Questions and answers on a minibinder for DprA

The target is DNA-processing protein DprA from a Vulcanimicrobiota bacterium; the sequence shown may be one domain of it.

Target sequence: MTLGVEKLFIRGELPSGGVAIIGSRTPPPSAARFAYSLASRLREPVIAGLALGIDAAAHRGSMVAGMPTVAFVGYGFGCTFPPEHAALEEAIVVSGGAIATLYPPETAVSDSALIERDRLQAEFARAVVLVCSEPNGGAMHTMRFASELGKPRFAVAPPAGSEDVAAWGGNRICIEEGATPLPFDVDAALAALSGSL

Starting binder, the first template: MKYYEVVSPELIEELKEMLRKLKEAAKGLDYDPAFSVRPVKDEDGNEVLLIGAFIIDKDKDKVYFGTVLADDSPEAIEEVKELMKKFLKEV

Every structure and outcome below is computed: a structure prediction model's view of the interface decides each label, and nothing here is measured in an assay.

1. Gain, loss or no change from tryptophan in place of Ile56, in the binder's second strand? Result: A large loss, as predicted. In the template, Ile56 sits against the target's Tyr36, Arg60, Met63 and Val64. With tryptophan the model no longer places the binder with confidence, so there are no new contacts to read. Tryptophan is much larger than isoleucine, and the likely reason is that this spot lacks room for it. The template stays as it is.

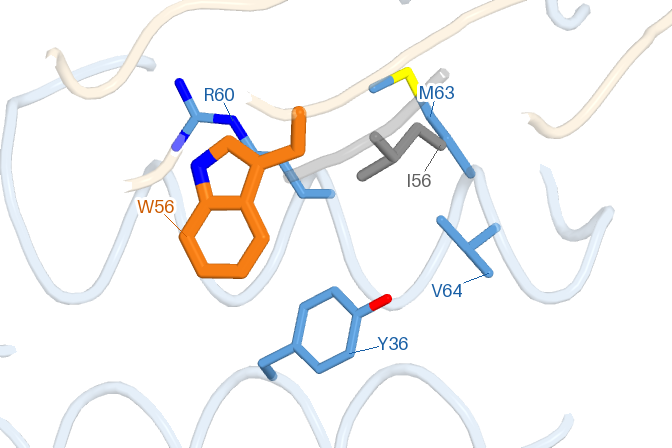
Tryptophan in place of the binder's Ile56, with the old side chain gray, the new one orange and the target's Tyr36, Arg60, Met63 and Val64 blue. Each close-up shows one of several predicted models, with close polar atoms joined by dashes; the text follows the consensus of the predictions, so the two can differ.

2. Does the variant with tyrosine in place of Asp61, in a binder loop, enhance binding of the binder to the target? Result: No, it is predicted to reduce binding by a wide margin. Asp61 forms a salt bridge with the target's Arg60, hydrogen-bonds to His85 and also touches Ala56. The variant yields no pose the model trusts. Tyrosine is bulky and carries no negative charge, so it probably cannot replace aspartate beside Arg60. The edit is dropped.

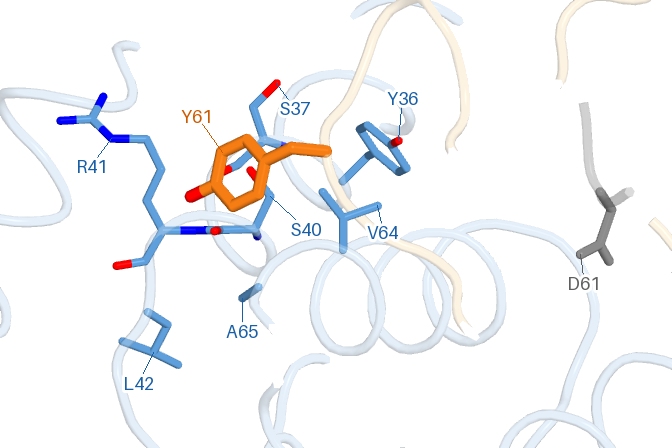
Tyrosine in place of the binder's Asp61, laid onto the earlier design's pose, with target residues including Tyr36, Arg41, Leu42 and Val64.

3. Describe how the variant with lysine in place of Arg38, glutamate in place of Asp59, arginine in place of Lys60 and glutamate in place of Asp61 binds the target compared with the template. Result: It is predicted to bind far more weakly than the template. Arg38 hydrogen-bonds to the backbone of the target's Val94 and rests on Gly96, Asp59 pairs with Arg33, the backbone of Lys60 bonds to Arg60, and Asp61 engages Arg60 and His85. The variant's placement is too uncertain to show what becomes of these. Every edit keeps its charge, so side-chain size and shape may matter here, but four edits together cannot say which one does the harm. The template is unchanged.

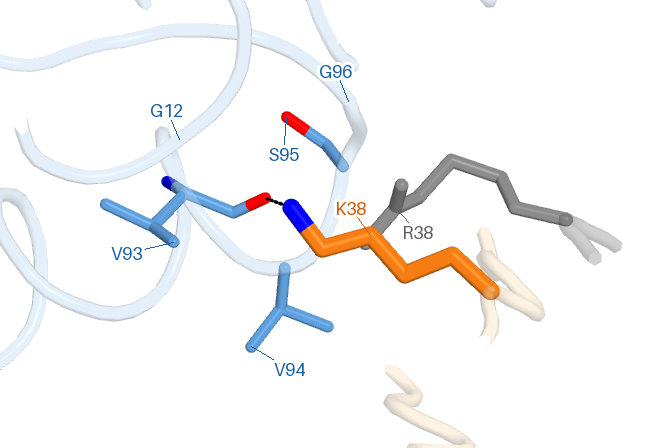
Lysine in place of the binder's Arg38, near the target's Gly12, Val93, Val94, Ser95 and Gly96.

4. Should valine in place of Ser36, in the binder's first strand, be considered a gain-of-binding variant? Result: No, it is predicted to lose binding, and heavily. Ser36 has only light contact with the target's Val94 and Ser95, yet the model cannot settle on a pose once valine is there. Valine is bulkier and has no hydroxyl, and either difference could be the cause. The template keeps its serine.

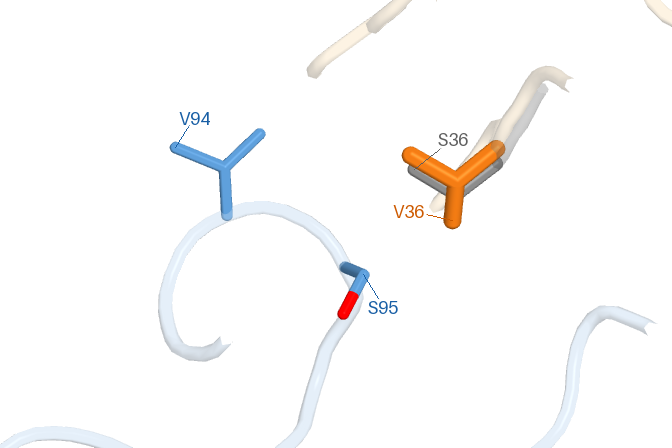
Valine in place of the binder's Ser36, beside the target's Val94 and Ser95.

5. Could you give me your best estimate of whether arginine in place of Tyr3, in the binder's first helix, strengthens, weakens or preserves binding to the target? Result: It strengthens binding, by this computed estimate. Neither the tyrosine nor the arginine makes a lasting contact with the target, so the contacts do not explain the improvement. The edit is carried forward, and the template now has Arg3.

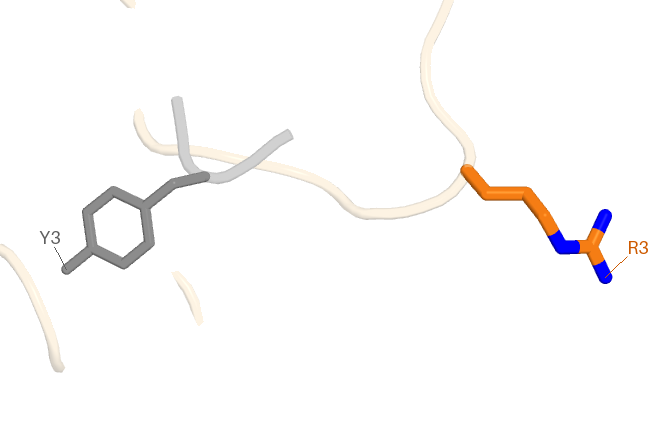
Arginine in place of the binder's Tyr3, with the old binder laid onto the new pose and no target residue close enough to be drawn.

6. Do histidine in place of Leu50, valine in place of Ile55, proline in place of Asp57 and glutamate in place of Lys60, made together, weaken or strengthen binding to the target? Result: They strengthen it, according to the model. His50 now rests on the target's Val94, which Leu50 only grazed, while position 55 touches nothing before or after. Asp57 loses its backbone hydrogen bond to Arg60, and Pro57 makes only slight contact there. Glu60 keeps the backbone bond that Lys60 made to Arg60, and it may suit that positive neighbor better than lysine does. Elsewhere, Val63 gains Ala91 and Phe65 gains Ala87, while Arg38 loses a bond to the backbone of Val93. The credit belongs to the group, since no edit is tested alone. All four join the template.

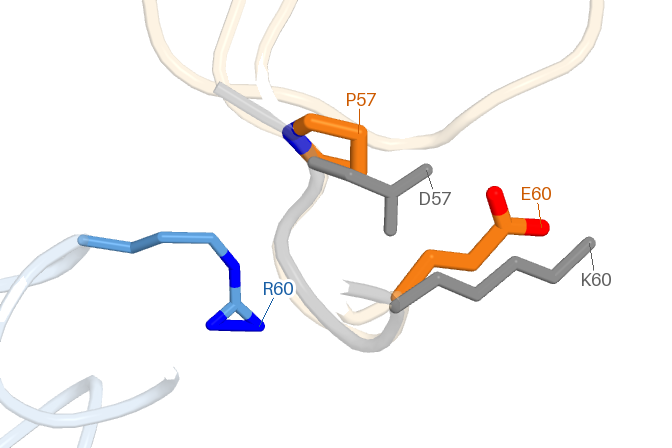
Proline in place of the binder's Asp57 and glutamate in place of Lys60, near the target's Arg60.

7. Gain, loss or no change from tyrosine in place of Asp30, asparagine in place of Ala34, arginine in place of Ile56 and glutamine in place of Lys62? Result: Loss, and a large one by prediction. In the template, Asp30 pairs with the target's Arg33, Ala34 lies lightly against Met63 and Val64, Ile56 covers Tyr36, Arg60, Met63 and Val64, and Lys62 grazes Arg60. The variant has no reliable pose. Arginine at 56 would put a positive charge near Arg60, a plausible problem, though the edits cannot be separated. None is kept.

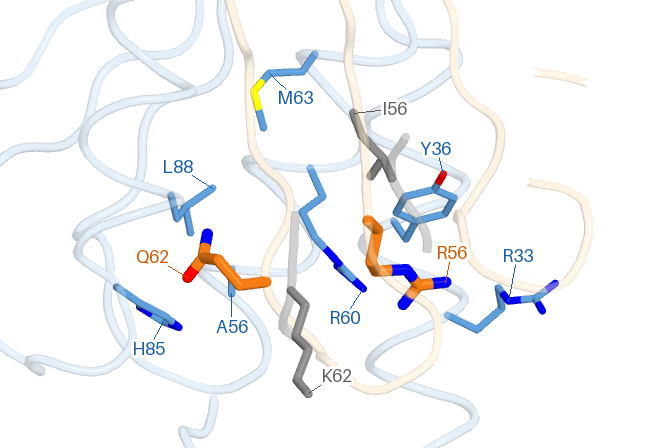
Arginine in place of the binder's Ile56 and glutamine in place of Lys62, laid onto the earlier design's pose, with target residues including Arg33, Tyr36, Arg60 and Met63.

8. Does the variant with glutamine in place of Phe54, in the second strand, enhance binding of the binder to the target? Result: No, it is expected to reduce binding severely. Phe54 lies on the target's Ala91, Val94 and Ser95, and with glutamine the model loses confidence in where the binder sits. Glutamine is polar and has no aromatic ring, so it is probably a poor partner for the alanine and valine here. The template retains Phe54.

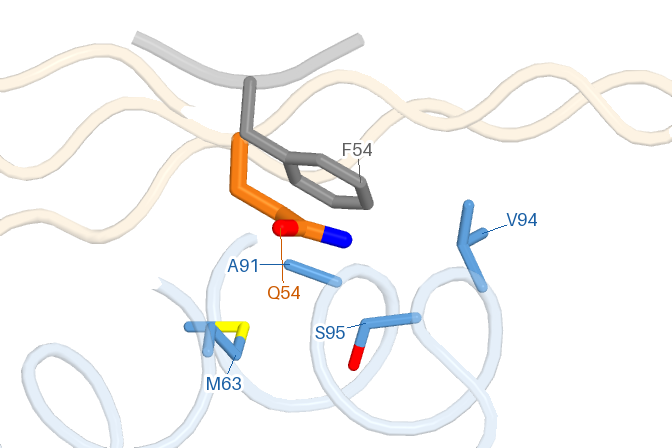
Glutamine in place of the binder's Phe54, laid onto the earlier design's pose, with the target's Met63, Ala91, Val94 and Ser95.

9. Describe how the variant with tyrosine in place of Phe54 binds the target compared with the template. Result: It is predicted to bind more weakly than the template, though the pose stays readable. Tyr54 keeps Val94 and Ser95, swaps Ala91 for Met63, and adds a hydrogen bond to the backbone of Ser95. The backbone of Ile56 gains a bond to Tyr36, while Ser36 loses its bond to the backbone of Val94. The ring is kept, so the added polar hydroxyl may be what costs, but the mixed contacts do not settle it. The template is unchanged.

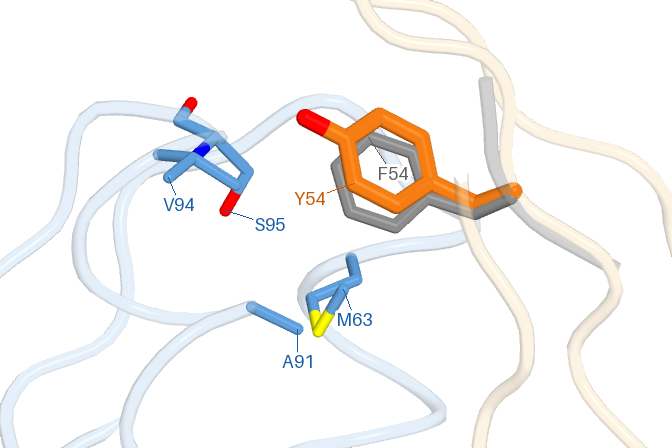
Tyrosine in place of the binder's Phe54, with the target's Met63, Ala91, Val94 and Ser95.

10. Should leucine in place of Ser36, glutamine in place of Glu60, glutamine in place of Asp61 and isoleucine in place of Thr67, taken together, be considered a gain-of-binding variant? Result: No, the group is predicted to lose binding by a large margin. In the template, Ser36 bonds to the backbone of the target's Val94 and touches Ser95, the backbone of Glu60 bonds to Arg60, Asp61 bonds to His85 and the backbone of Gly53, and Thr67 rests on Val94. No dependable pose remains. The group removes two negative charges near Arg60, which may contribute, but the blame cannot be divided. The template stands.

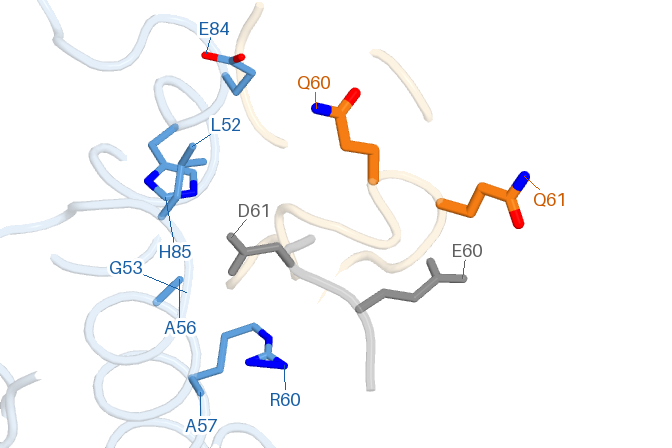
Glutamine in place of the binder's Glu60 and of its Asp61, laid onto the earlier design's pose, with target residues including Leu52, Gly53, Arg60 and His85.

11. Could you give me your best estimate of whether asparagine in place of Asp32, in the first strand, strengthens, weakens or preserves binding to the target? Result: It weakens binding greatly, by this computed estimate. Asn32 still hydrogen-bonds to the target's Tyr36 and still rests on Val64, just as Asp32 does. The backbone of Ile56 even gains a bond to Tyr36, while Phe65 loses Ala87. These contacts do not account for so large a drop. The edit does remove a negative charge, which may be what matters. Asp32 stays in the template.

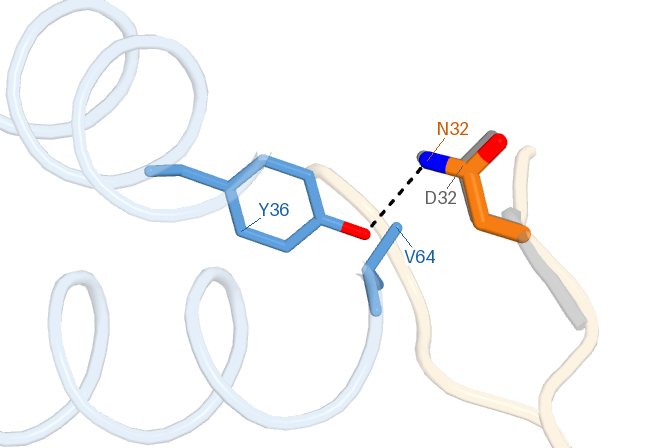
Asparagine in place of the binder's Asp32, beside the target's Tyr36 and Val64.

12. Does glutamine in place of Phe65, in the third strand, weaken or strengthen binding to the target? Result: It weakens binding, the model predicts. Phe65 covers the target's Ala87, Glu90 and Ala91, and Gln65 holds on to Ala91 alone. A polar chain without a ring probably covers this helix surface less well. The template keeps Phe65.

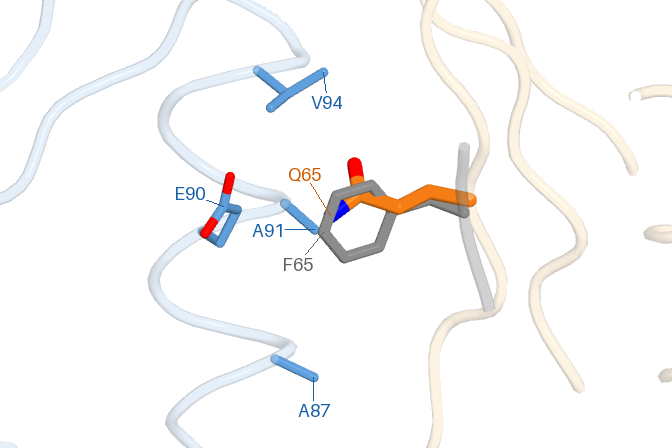
Glutamine in place of the binder's Phe65, with the target's Ala87, Glu90, Ala91 and Val94.

13. Gain, loss or no change from leucine in place of Asp32, tyrosine in place of Phe54, aspartate in place of Lys62 and tryptophan in place of Phe65? Result: A large predicted loss. Asp32 bonds to the target's Tyr36, Phe54 and Phe65 share Ala91, and Lys62 only skims Arg60. The variant's pose cannot be trusted. Leucine cannot supply the charge or hydrogen bond of Asp32, a likely part of the trouble, but the four edits are not isolated here. The template is unchanged.

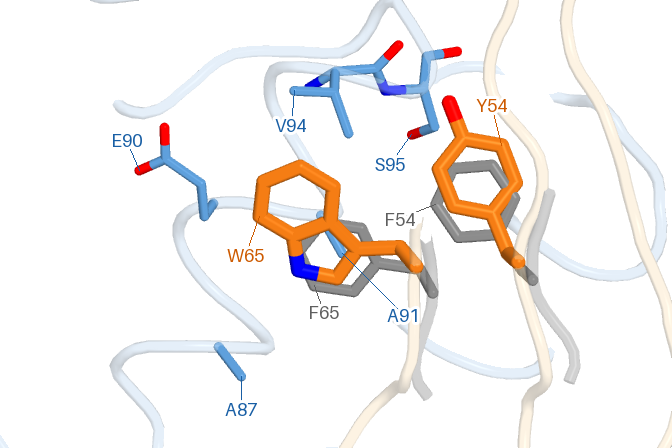
Tyrosine in place of the binder's Phe54 and tryptophan in place of Phe65, near the target's Ala87, Glu90, Ala91, Val94 and Ser95.

14. Does the variant with alanine in place of Gly52, tyrosine in place of Phe54, leucine in place of Ile56 and serine in place of Asp61 enhance binding of the binder to the target? Result: No, it is predicted to reduce binding sharply. Gly52 brushes the target's Val94, Phe54 and Ile56 cover nonpolar surface, and Asp61 bonds to His85 and the backbone of Gly53. With all four changed, the model finds no convincing placement. Serine lacks aspartate's charge, which may hurt, but the share of each edit is unknown. None is adopted.

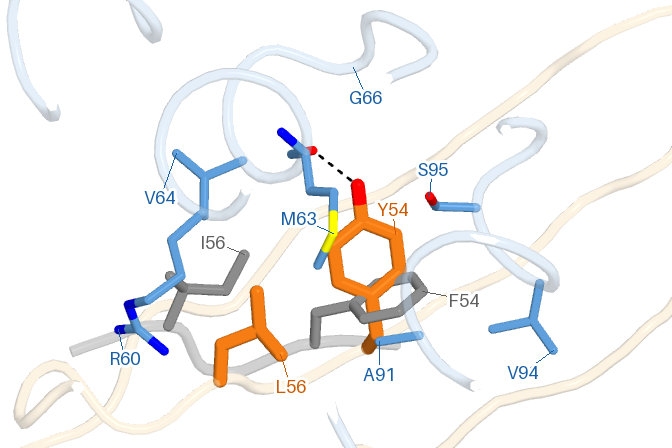
Tyrosine in place of the binder's Phe54 and leucine in place of Ile56, with target residues including Arg60, Met63, Val64, Ala91 and Val94.

15. Describe how the variant with lysine in place of Ser73, in a binder loop, binds the target compared with the template. Result: It is predicted to bind more tightly than the template. Position 73 has no lasting contact with the target before or after. Elsewhere, Ser36 gains a bond to the backbone of Ser95, while Arg38 loses its bond to the backbone of Val94 and its touch on Gly96, and Phe54 loses Ala91. That balance does not explain a gain. The edit is carried forward, and the template now has Lys73.

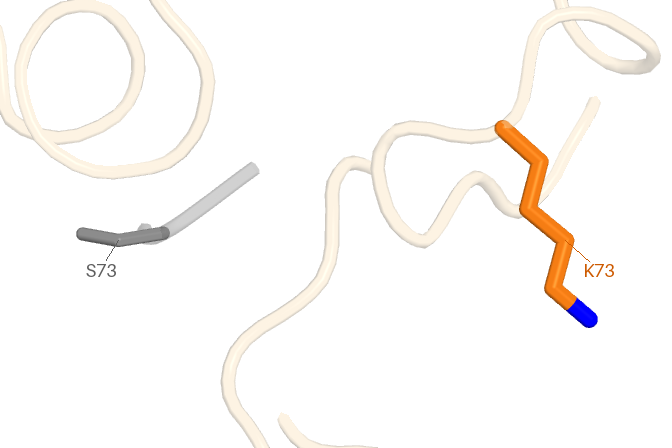
Lysine in place of the binder's Ser73, with the old binder laid onto the new pose and no target residue close enough to be drawn.

16. Should glutamine in place of Ile56 be considered a gain-of-binding variant? Result: No, it is predicted to lose binding, by a large margin. Ile56 still covers the target's Tyr36, Arg60, Met63 and Val64, and glutamine leaves the model without a firm pose. A polar side chain is probably a poor match for Met63 and Val64. The template keeps Ile56.

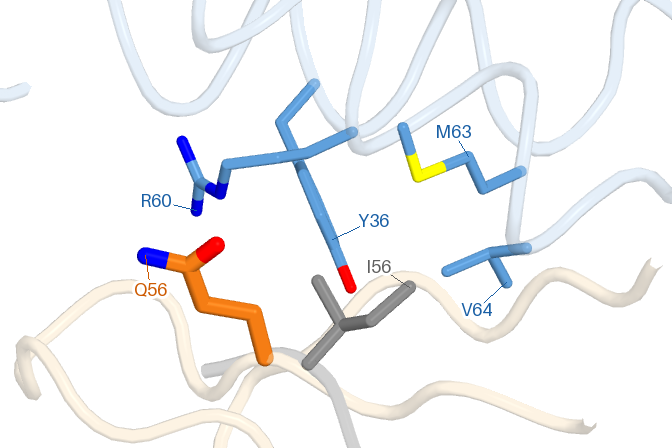
Glutamine in place of the binder's Ile56, laid onto the earlier design's pose, with the target's Tyr36, Arg60, Met63 and Val64.

17. Could you give me your best estimate of whether glutamate in place of Asp61 strengthens, weakens or preserves binding to the target? Result: It weakens binding, by this computed estimate. Glu61 keeps the hydrogen bond to the target's His85, adds one to the backbone of Gly53, and reaches Leu52 and Ala56. Arg38, Phe54 and Val63 also gain contacts, while Ser36 loses its bond to the backbone of Ser95. The tally looks favorable, so contacts do not explain the loss; the longer side chain may simply fit less well. The template keeps Asp61.

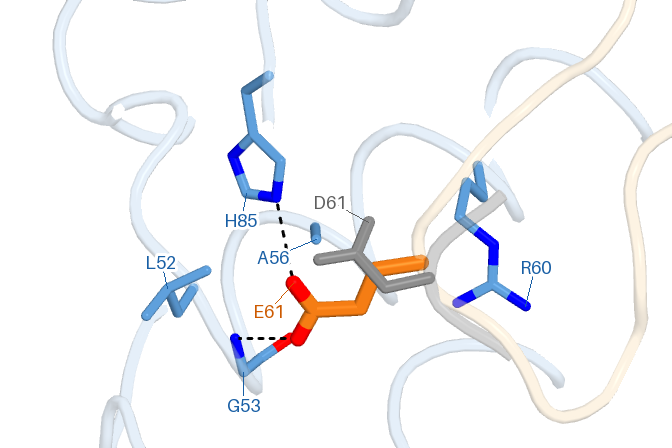
Glutamate in place of the binder's Asp61, with the target's Leu52, Gly53, Ala56, Arg60 and His85.

18. Does glutamate in place of Ala34, in the first strand, weaken or strengthen binding to the target? Result: It weakens binding greatly, the model predicts. Ala34 lies lightly against the target's Met63 and Val64, and the variant has no pose worth reading. Glutamate brings both bulk and charge to a small, nonpolar contact, which is the likely difficulty. Ala34 stays.

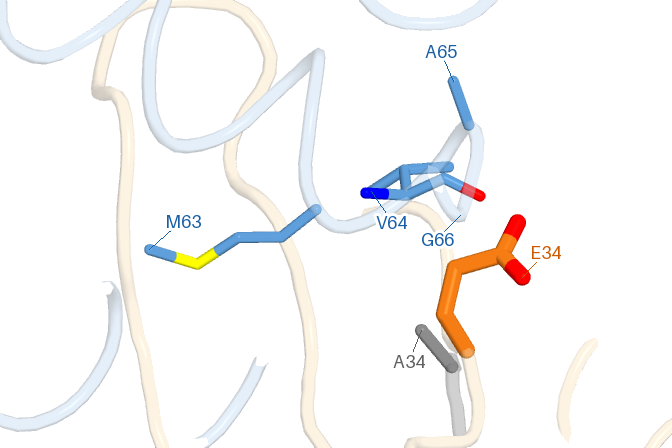
Glutamate in place of the binder's Ala34, laid onto the earlier design's pose, with the target's Met63, Val64, Ala65 and Gly66.

The overall best is therefore the template from variant 15, which carries Arg3, His50, Val55, Pro57, Glu60 and Lys73. It is predicted to be far better than the starting binder, with a confidently modelled interface.

Final binder: MKRYEVVSPELIEELKEMLRKLKEAAKGLDYDPAFSVRPVKDEDGNEVLHIGAFVIPKDEDKVYFGTVLADDKPEAIEEVKELMKKFLKEV

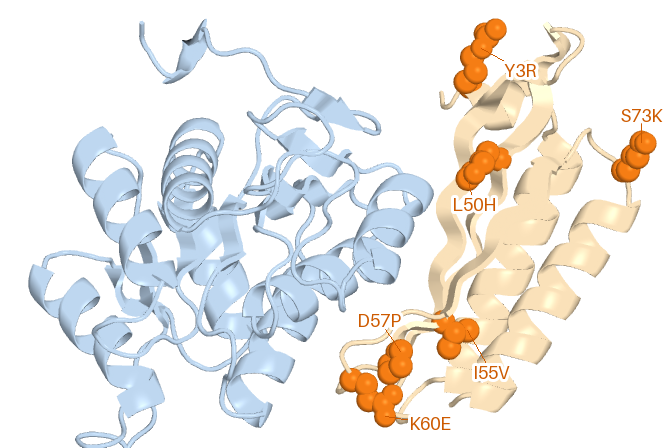
The whole final complex, with the target pale blue, the binder pale orange and the side chains that differ from the start shown as orange spheres.

What does this target want from a binder? The predictions favor a nonpolar center with acidic residues around it. Position 56 calls for isoleucine against Tyr36, Arg60, Met63 and Val64: tryptophan and glutamine each fail there alone, and arginine and leucine fail in groups. Position 54 favors phenylalanine on Val94 and Ser95, with tyrosine weaker and glutamine much worse. Position 65 also favors phenylalanine, over Ala87, Glu90, Ala91 and Val94; tryptophan there is tried only in a losing group.

Aspartate is favored at 32, by Tyr36 and Val64, and at 61, by His85. Even close relatives, asparagine at 32 and glutamate at 61, are predicted to be worse. Asp59 pairs with Arg33 in the final design, so an acid is sensible there, though its only edit came in a group. Positions 34 and 36 favor small residues, alanine and serine; glutamate at 34 and valine at 36 both cost heavily.

What should be avoided is polar replacement of the nonpolar center, bulk at the tight positions, and loss of the acids at 32 and 61. The gains at 3 and 73 come without target contact, so they teach no contact rule, and the gain from His50, Val55, Pro57 and Glu60 belongs to the four together.